# Fitting an antibody to a helix-turn-helix protein

How do you bind a surface that mixes charge with grease? Our site, on a helix-turn-helix domain-containing protein, sets lysines, an arginine and a glutamate among leucine, proline and tryptophan side chains. An antibody has to cover the nonpolar parts while compensating any charged group it takes out of water.

Here is the target: MGTTNLNISVIDKRMLKQSEAASYTGLPIKHFKTACPVRPVELKQGTLLWDRRDIDLWIDDVKSGLVTDTRETILDRLG

And here is our starting antibody Fv: VH: QVQLQQSGPRLVRPSQTLSLTCAISGDSVSASDIEWNWIRQSPSRGLEWLGYTGYYGELENDYAVSVKSRITVNPDTSRNQFTLQLNSVTPEDTALYYCARLGGDDAFEYWGQGTLVTVSS VL: QSALTQPASVSGSPGQSITISCTGTSSDIGKLQSVSWYQQHPDKAPKVLLYYDDYRASGVSSRFSGSKSGNTASLTISGLQAEDQADYHCSSYSPELGNVFGGGTKLTVL

In silico complex, binder last:
Amino acid sequence: MGTTNLNISVIDKRMLKQSEAASYTGLPIKHFKTACPVRPVELKQGTLLWDRRDIDLWIDDVKSGLVTDTRETILDRLG
Amino acid sequence: QVQLQQSGPRLVRPSQTLSLTCAISGDSVSASDIEWNWIRQSPSRGLEWLGYTGYYGELENDYAVSVKSRITVNPDTSRNQFTLQLNSVTPEDTALYYCARLGGDDAFEYWGQGTLVTVSS
Amino acid sequence: QSALTQPASVSGSPGQSITISCTGTSSDIGKLQSVSWYQQHPDKAPKVLLYYDDYRASGVSSRFSGSKSGNTASLTISGLQAEDQADYHCSSYSPELGNVFGGGTKLTVL
Repeated sequence: MGTTNLNISVIDKRMLKQSEAASYTGLPIKHFKTACPVRPVELKQGTLLWDRRDIDLWIDDVKSGLVTDTRETILDRLG
Repeated sequence: QVQLQQSGPRLVRPSQTLSLTCAISGDSVSASDIEWNWIRQSPSRGLEWLGYTGYYGELENDYAVSVKSRITVNPDTSRNQFTLQLNSVTPEDTALYYCARLGGDDAFEYWGQGTLVTVSS
Repeated sequence: QSALTQPASVSGSPGQSITISCTGTSSDIGKLQSVSWYQQHPDKAPKVLLYYDDYRASGVSSRFSGSKSGNTASLTISGLQAEDQADYHCSSYSPELGNVFGGGTKLTVL
């Protein structure tokens, strides 16, 4: 009985479609749409992708706040 | 090029179920990160989003609070279409109904031709 | 009550610029997320002009531009033309309400 070999190649994506970006944050899609303030990049007309580095910066900013911040709270402070 | 073709009855009696169909060409109803929406328009309420069906990894649905207890939006992958069912209609549900595709640009870029539905005795 | 407030009407002359506002609340339902804008001529389905506040949809003239500051988004139409006479709708996403539309603005070109 022979041994079966599985080859799995994982590409570490930087630019994420919306569902992938939500998954990366651990938020359900509905919550991601309102909680994440990151503006997607338009790499091609009508194709919007989230840069994972921008999401990381957002998460780091939330971690450094005095209270749990939301997109709305952050926008209020800036504006 | 994505095109949306609507069909369904134009007159529905109060308390019955309004059923509309939106046939899709140029895309798949099961396409990832696409929301297939129903939106209606009336002089008194303007454009009013009703709900969607779509796939974000798994099948997701969301509905407007105003109709949530009465609405169902379902995909039909075998016919590449999606449907609206709105139960227990009243004359206040009289409106021009559109189906619309919300894509990765988070915008309603493709709309059906519209179906004027009248709810009356 | 709409979660997004637009003026009921605006008017301008050919060649002028006009701006249509779309305002949500700062702390409640209707707070602006990414905003899209639609043009609707009589008896026609809406046509998308802008998305994600200021990205222009394919085929839309550069005369249409968008901005957002705080909880107010703006659509600016420069070099007004007779064909710009239409209804204009803003849209955004609300966690409580889902997709929402403003009440619409009728633009008259005089």

Every structure and every change in binding here is predicted, and none is measured. Antibody residues carry HC or LC, for heavy or light chain, and unlabelled residues are the target's. Numbering runs sequentially along each chain.

## Round 1: HC p.Asp105Asn

We begin in CDR-H3, turning an acid into an amide. HC Asp105 only grazes the target's Gly46 and Leu48.

The modelled interface improves, and this becomes the running best. HC Asn105 rests against Leu48, probably because a neutral group is easier to bury beside leucine.

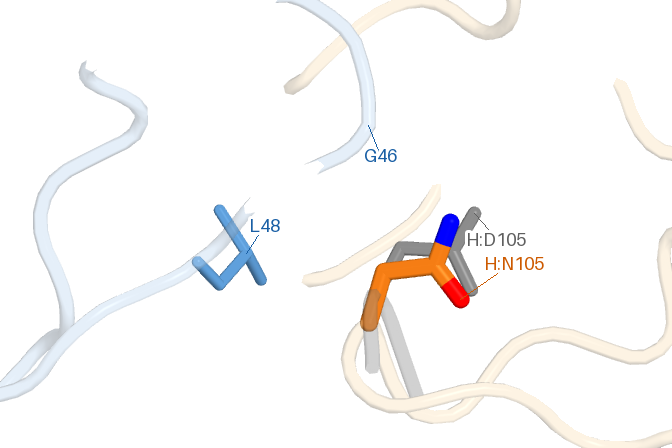
HC p.Asp105Asn beside Gly46 and Leu48, with the old side chain gray, the new one orange and target residues blue. Only one of the repeated predictions is pictured each time, with dashes for its possible hydrogen bonds; some don't hold up in repeat predictions, and the text doesn't count them.

## Round 2: HC p.Asp33Ala and LC p.Ser58Asn

HC Asp33, in CDR-H1, lies against Lys17 and hydrogen-bonds to Ser19. LC Ser58, in CDR-L2, touches Gln45.

With both mutations, the modelled interface deteriorates, so we keep neither. The antibody shifts: HC Ala33 meets Ile29 and bonds through its backbone to Lys33, which loses its salt bridge with HC Glu35. LC Asn58 still touches Gln45. Losing a polar anchor may be responsible, though the pair leaves that open.

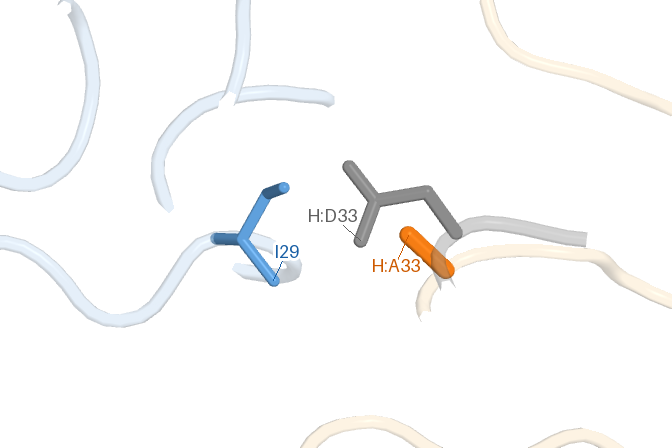
HC p.Asp33Ala near Ile29, with the old binder laid onto the new pose.

## Round 3: LC p.Tyr52Asn and LC p.Ser58Tyr

Both positions are in CDR-L2. LC Tyr52 covers Pro40, Leu48 and Trp50, its backbone bonding to Arg39, while LC Ser58 meets Gln45.

The result is a poorer modelled interface, and the running best stands. LC Asn52 no longer reaches Trp50, LC Tyr55 loses a hydrogen bond to Arg39, and LC Tyr58 stays on Gln45. The nonpolar patch plausibly misses its ring, but we cannot separate the two mutations.

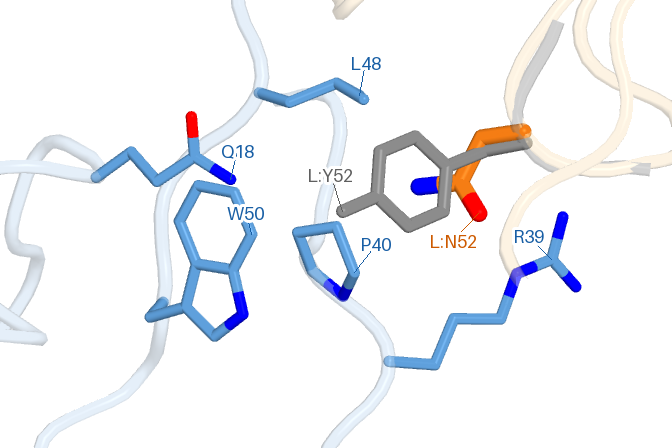
LC p.Tyr52Asn with Gln18, Arg39, Pro40, Leu48 and Trp50.

## Round 4: HC p.Glu35Tyr

HC Glu35, in CDR-H1, forms a salt bridge with Lys33. What happens with a ring there?

The modelled interface holds about level, and we retain glutamate. HC Tyr35 merely brushes Ile29, and hydrogen bonds elsewhere disappear along with the bridge. A new contact between LC Tyr93 and Lys30 may partly compensate.

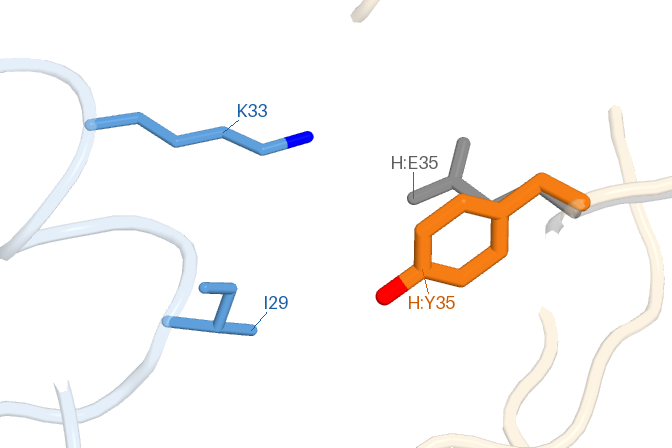
HC p.Glu35Tyr with Ile29 and Lys33.

## Round 5: HC p.Ser32Asp

In the same loop, HC Ser32 hydrogen-bonds to Lys17.

Aspartate leaves the modelled interface much as it was, so serine stays. The hydrogen bond becomes a salt bridge, whose attraction may only just repay the cost of shedding water.

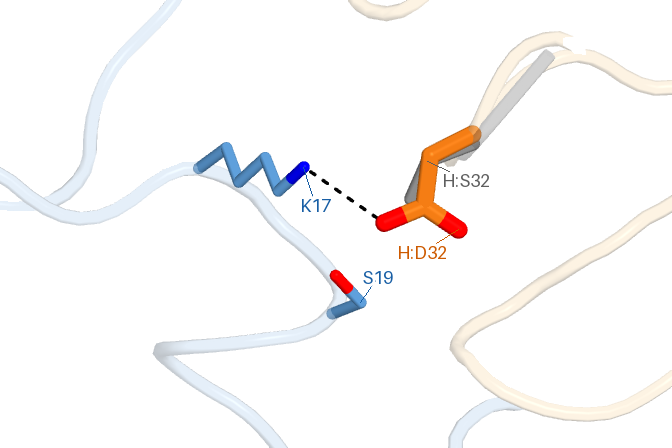
HC p.Ser32Asp with Lys17 and Ser19.

## Round 6: HC p.Asn61Gly and LC p.Asp54Gln

HC Asn61, in CDR-H2, bonds through its backbone to Lys30. LC Asp54, in CDR-L2, pairs its charge with Arg39.

Here the modelled interface deteriorates sharply, and both mutations are dropped. Each new residue hardly reaches the old partner. LC Asp53 picks up a bridge to Arg39, but LC Tyr51 and LC Tyr55 lose contacts. The missing charge, a looser glycine backbone, or both could be responsible.

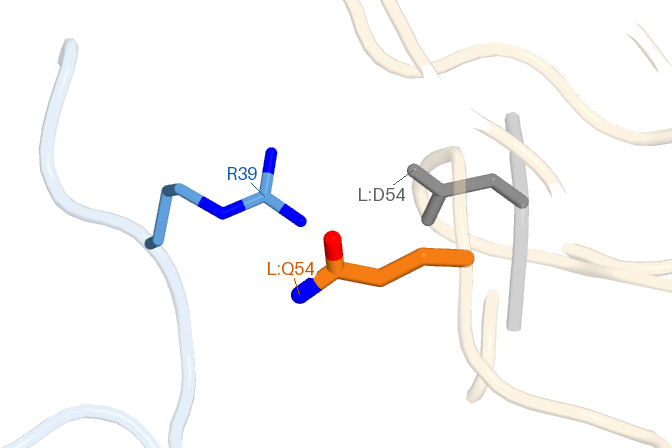
LC p.Asp54Gln beside Arg39.

## Round 7: HC p.Asn105Val and LC p.Asn99Leu

HC Asn105 leans on Leu48, while LC Asn99, in CDR-L3, has no lasting contact with the target.

Together these mutations improve the modelled interface, and both enter the running best. HC Val105 covers Gly46 as well as Leu48, and LC Tyr93 gains a hydrogen bond to Lys33. LC Leu99 still has no steady partner. Valine suits a nonpolar neighbour, but this round alone cannot assign credit.

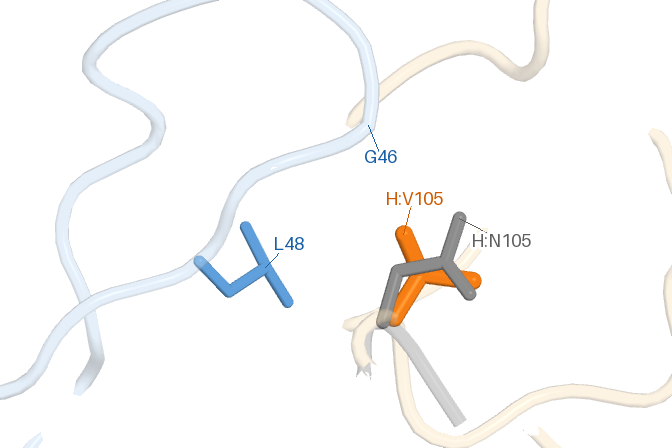
HC p.Asn105Val with Gly46 and Leu48.

## Round 8: HC p.Val105Asn

Now HC Val105, sitting on Gly46 and Leu48, returns to asparagine while LC Leu99 remains.

We see little change in the modelled interface, and the running best keeps valine. HC Asn105 touches only Leu48, while CDR-H1 gains contacts with Lys17, Gln18 and Ser19. Since either residue serves, the previous gain probably owes more to LC Leu99, although its contacts don't explain how.

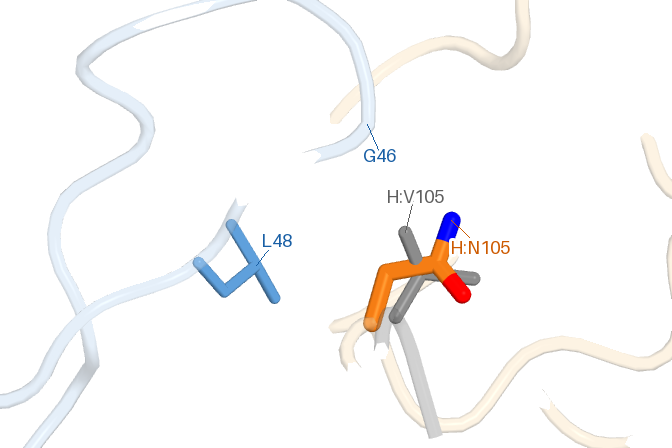
HC p.Val105Asn with Gly46 and Leu48.

## Round 9: HC p.Asp33Leu and LC p.Gln33Thr

At this point HC Asp33 forms a salt bridge with Lys17 and a hydrogen bond with Ser19. LC Gln33, in CDR-L1, touches Thr34 and bonds to its backbone.

The modelled interface deteriorates, and we leave the pair behind. HC Leu33 sits by Ile29 instead, and LC Thr33 finds no stable contact. Both positions give up polar interactions, so either could contribute.

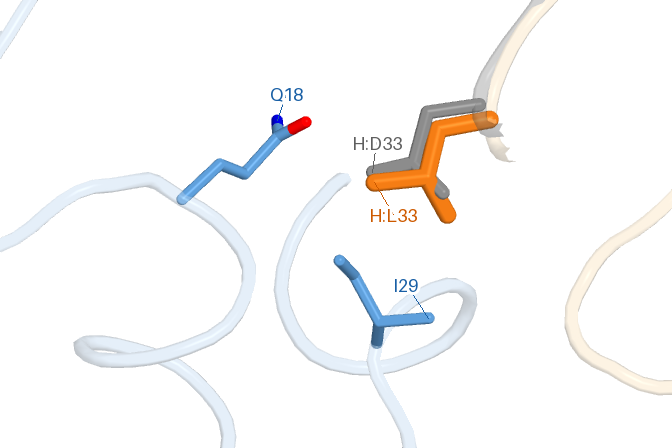
HC p.Asp33Leu with Gln18 and Ile29, the old binder superimposed on the new pose.

## Round 10: LC p.Gln33Tyr

Next, LC Gln33 changes alone, exchanging the amide that holds Thr34 for an aromatic ring.

This improves the modelled interface and gives us a new running best. The hydrogen bond goes, but LC Tyr33 lies along Thr34, Ala35, Cys36 and Pro37. Elsewhere, LC Asp53 gains a bridge to Arg39. The ring's broad coverage likely outweighs the lost bond.

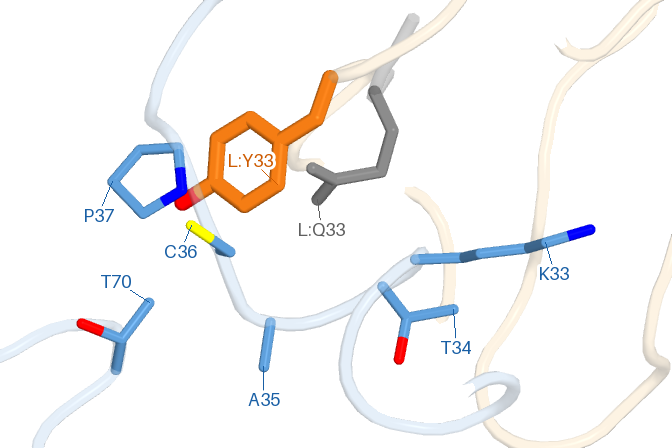
LC p.Gln33Tyr with Lys33, Thr34, Ala35, Cys36, Pro37 and Thr70.

## Round 11: LC p.Ser58Gln

We return to LC Ser58, against Gln45, and lengthen it.

The modelled interface is essentially unchanged, so serine remains. Glutamine touches Gln45, just as asparagine and tyrosine do, which suggests that this contact asks little of the side chain.

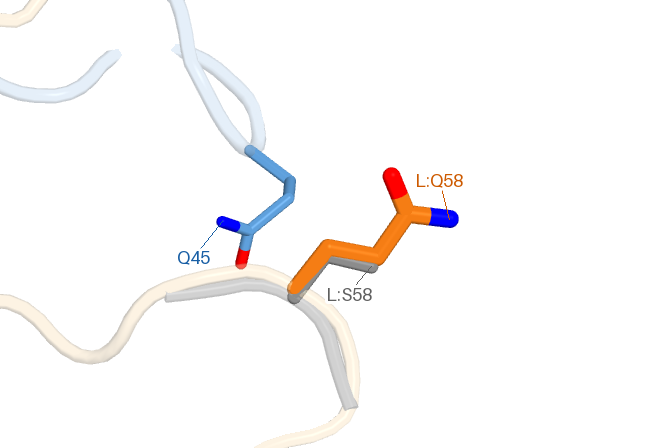
LC p.Ser58Gln beside Gln45.

## Round 12: LC p.Tyr55Glu

LC Tyr55, in CDR-L2, spans Arg39, Glu42 and Leu48 and hydrogen-bonds to the backbone of Pro40.

A large deterioration of the modelled interface follows, and we keep tyrosine. LC Glu55 does form a salt bridge with Arg39, but it also sits near the negative Glu42. Repulsion and lost ring packing probably overwhelm that attraction. So when you place a charge, look at all its neighbours.

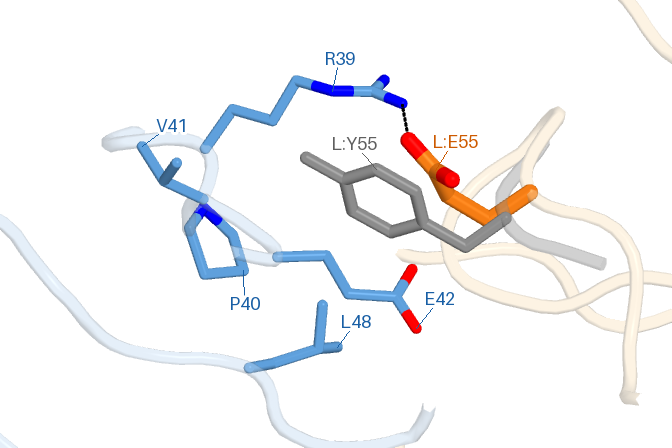
LC p.Tyr55Glu with Arg39, Pro40, Val41, Glu42 and Leu48.

## Round 13: HC p.Ser32Asn

In the running best, HC Ser32 only skims Lys17.

Asparagine makes no appreciable difference to the modelled interface and is not adopted. It has no persistent target contact, and presumably there is little here to lose.

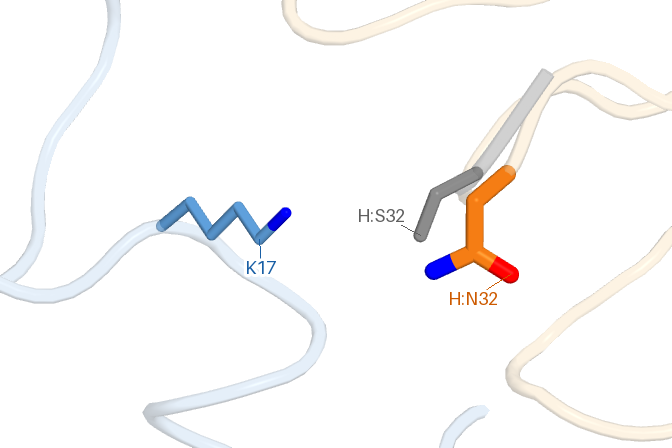
HC p.Ser32Asn near Lys17.

## Round 14: HC p.Asp106Pro

HC Asp106, in CDR-H3, hydrogen-bonds to Gln18 and forms a salt bridge with Lys33.

With proline the modelled interface deteriorates, so aspartate stays. HC Pro106 trades both partners for Leu48, and LC Tyr33 loses Ala35, Cys36 and Pro37. Beyond removing a charge, proline may reshape the loop and disturb the neighbouring fit.

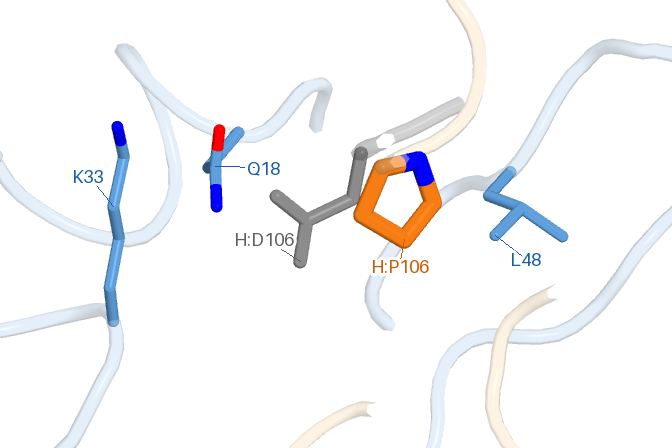
HC p.Asp106Pro with Gln18, Lys33 and Leu48.

## Round 15: LC p.Arg56Glu

This mutation reverses a charge in CDR-L2, where the backbone of LC Arg56 hydrogen-bonds to Gln45.

The modelled interface stays about even, and arginine is retained. LC Glu56 makes the same bond, and the swap is probably tolerated because the backbone does the work.

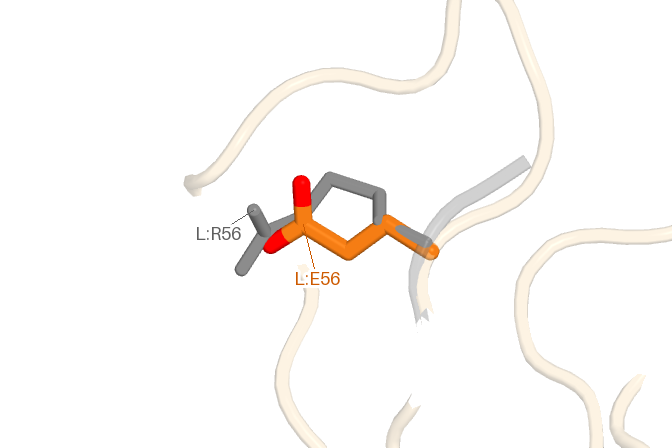
LC p.Arg56Glu, with no target residue near enough to be drawn.

## What this target asks of a binder

The best design of the series is: VH: QVQLQQSGPRLVRPSQTLSLTCAISGDSVSASDIEWNWIRQSPSRGLEWLGYTGYYGELENDYAVSVKSRITVNPDTSRNQFTLQLNSVTPEDTALYYCARLGGVDAFEYWGQGTLVTVSS VL: QSALTQPASVSGSPGQSITISCTGTSSDIGKLYSVSWYQQHPDKAPKVLLYYDDYRASGVSSRFSGSKSGNTASLTISGLQAEDQADYHCSSYSPELGLVFGGGTKLTVL

It carries HC p.Asp105Val, LC p.Gln33Tyr and LC p.Asn99Leu. Its modelled interface is confidently predicted and greatly improved over the start.

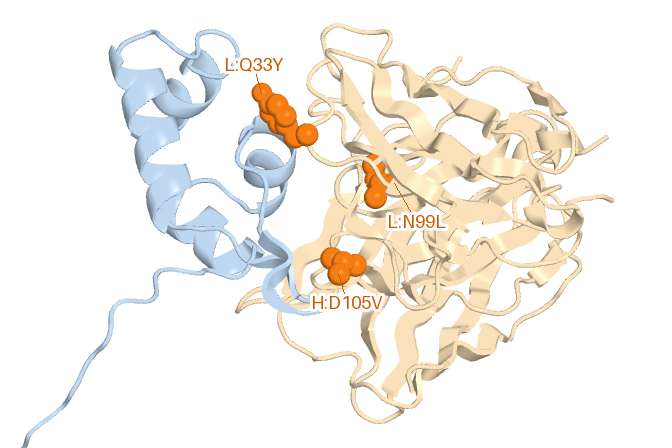
The final complex, with the target pale blue, the binder pale orange and side chains that differ from the start as orange spheres.

So what do we take away? The predictions favor aromatic coverage from the light chain: LC Tyr33 along Thr34 to Pro37, and LC Tyr55 across Arg39, Glu42 and Leu48. In CDR-H3, they favor a neutral residue at HC 105, beside Leu48, and aspartate at HC 106, facing Gln18 and Lys33. Leucine at LC 99 seems to help indirectly.

They also support keeping LC Tyr52 over Trp50, HC Asp33 by Lys17 and Ser19, and LC Asp54 by Arg39, although that evidence comes only from paired mutations. HC 32, HC 35, LC 56 and LC 58 tolerate the single mutations tried, without gain.

The predictions argue against proline at HC 106, against trading a well-packed ring for an acid beside Glu42, and against assuming that another salt bridge must help.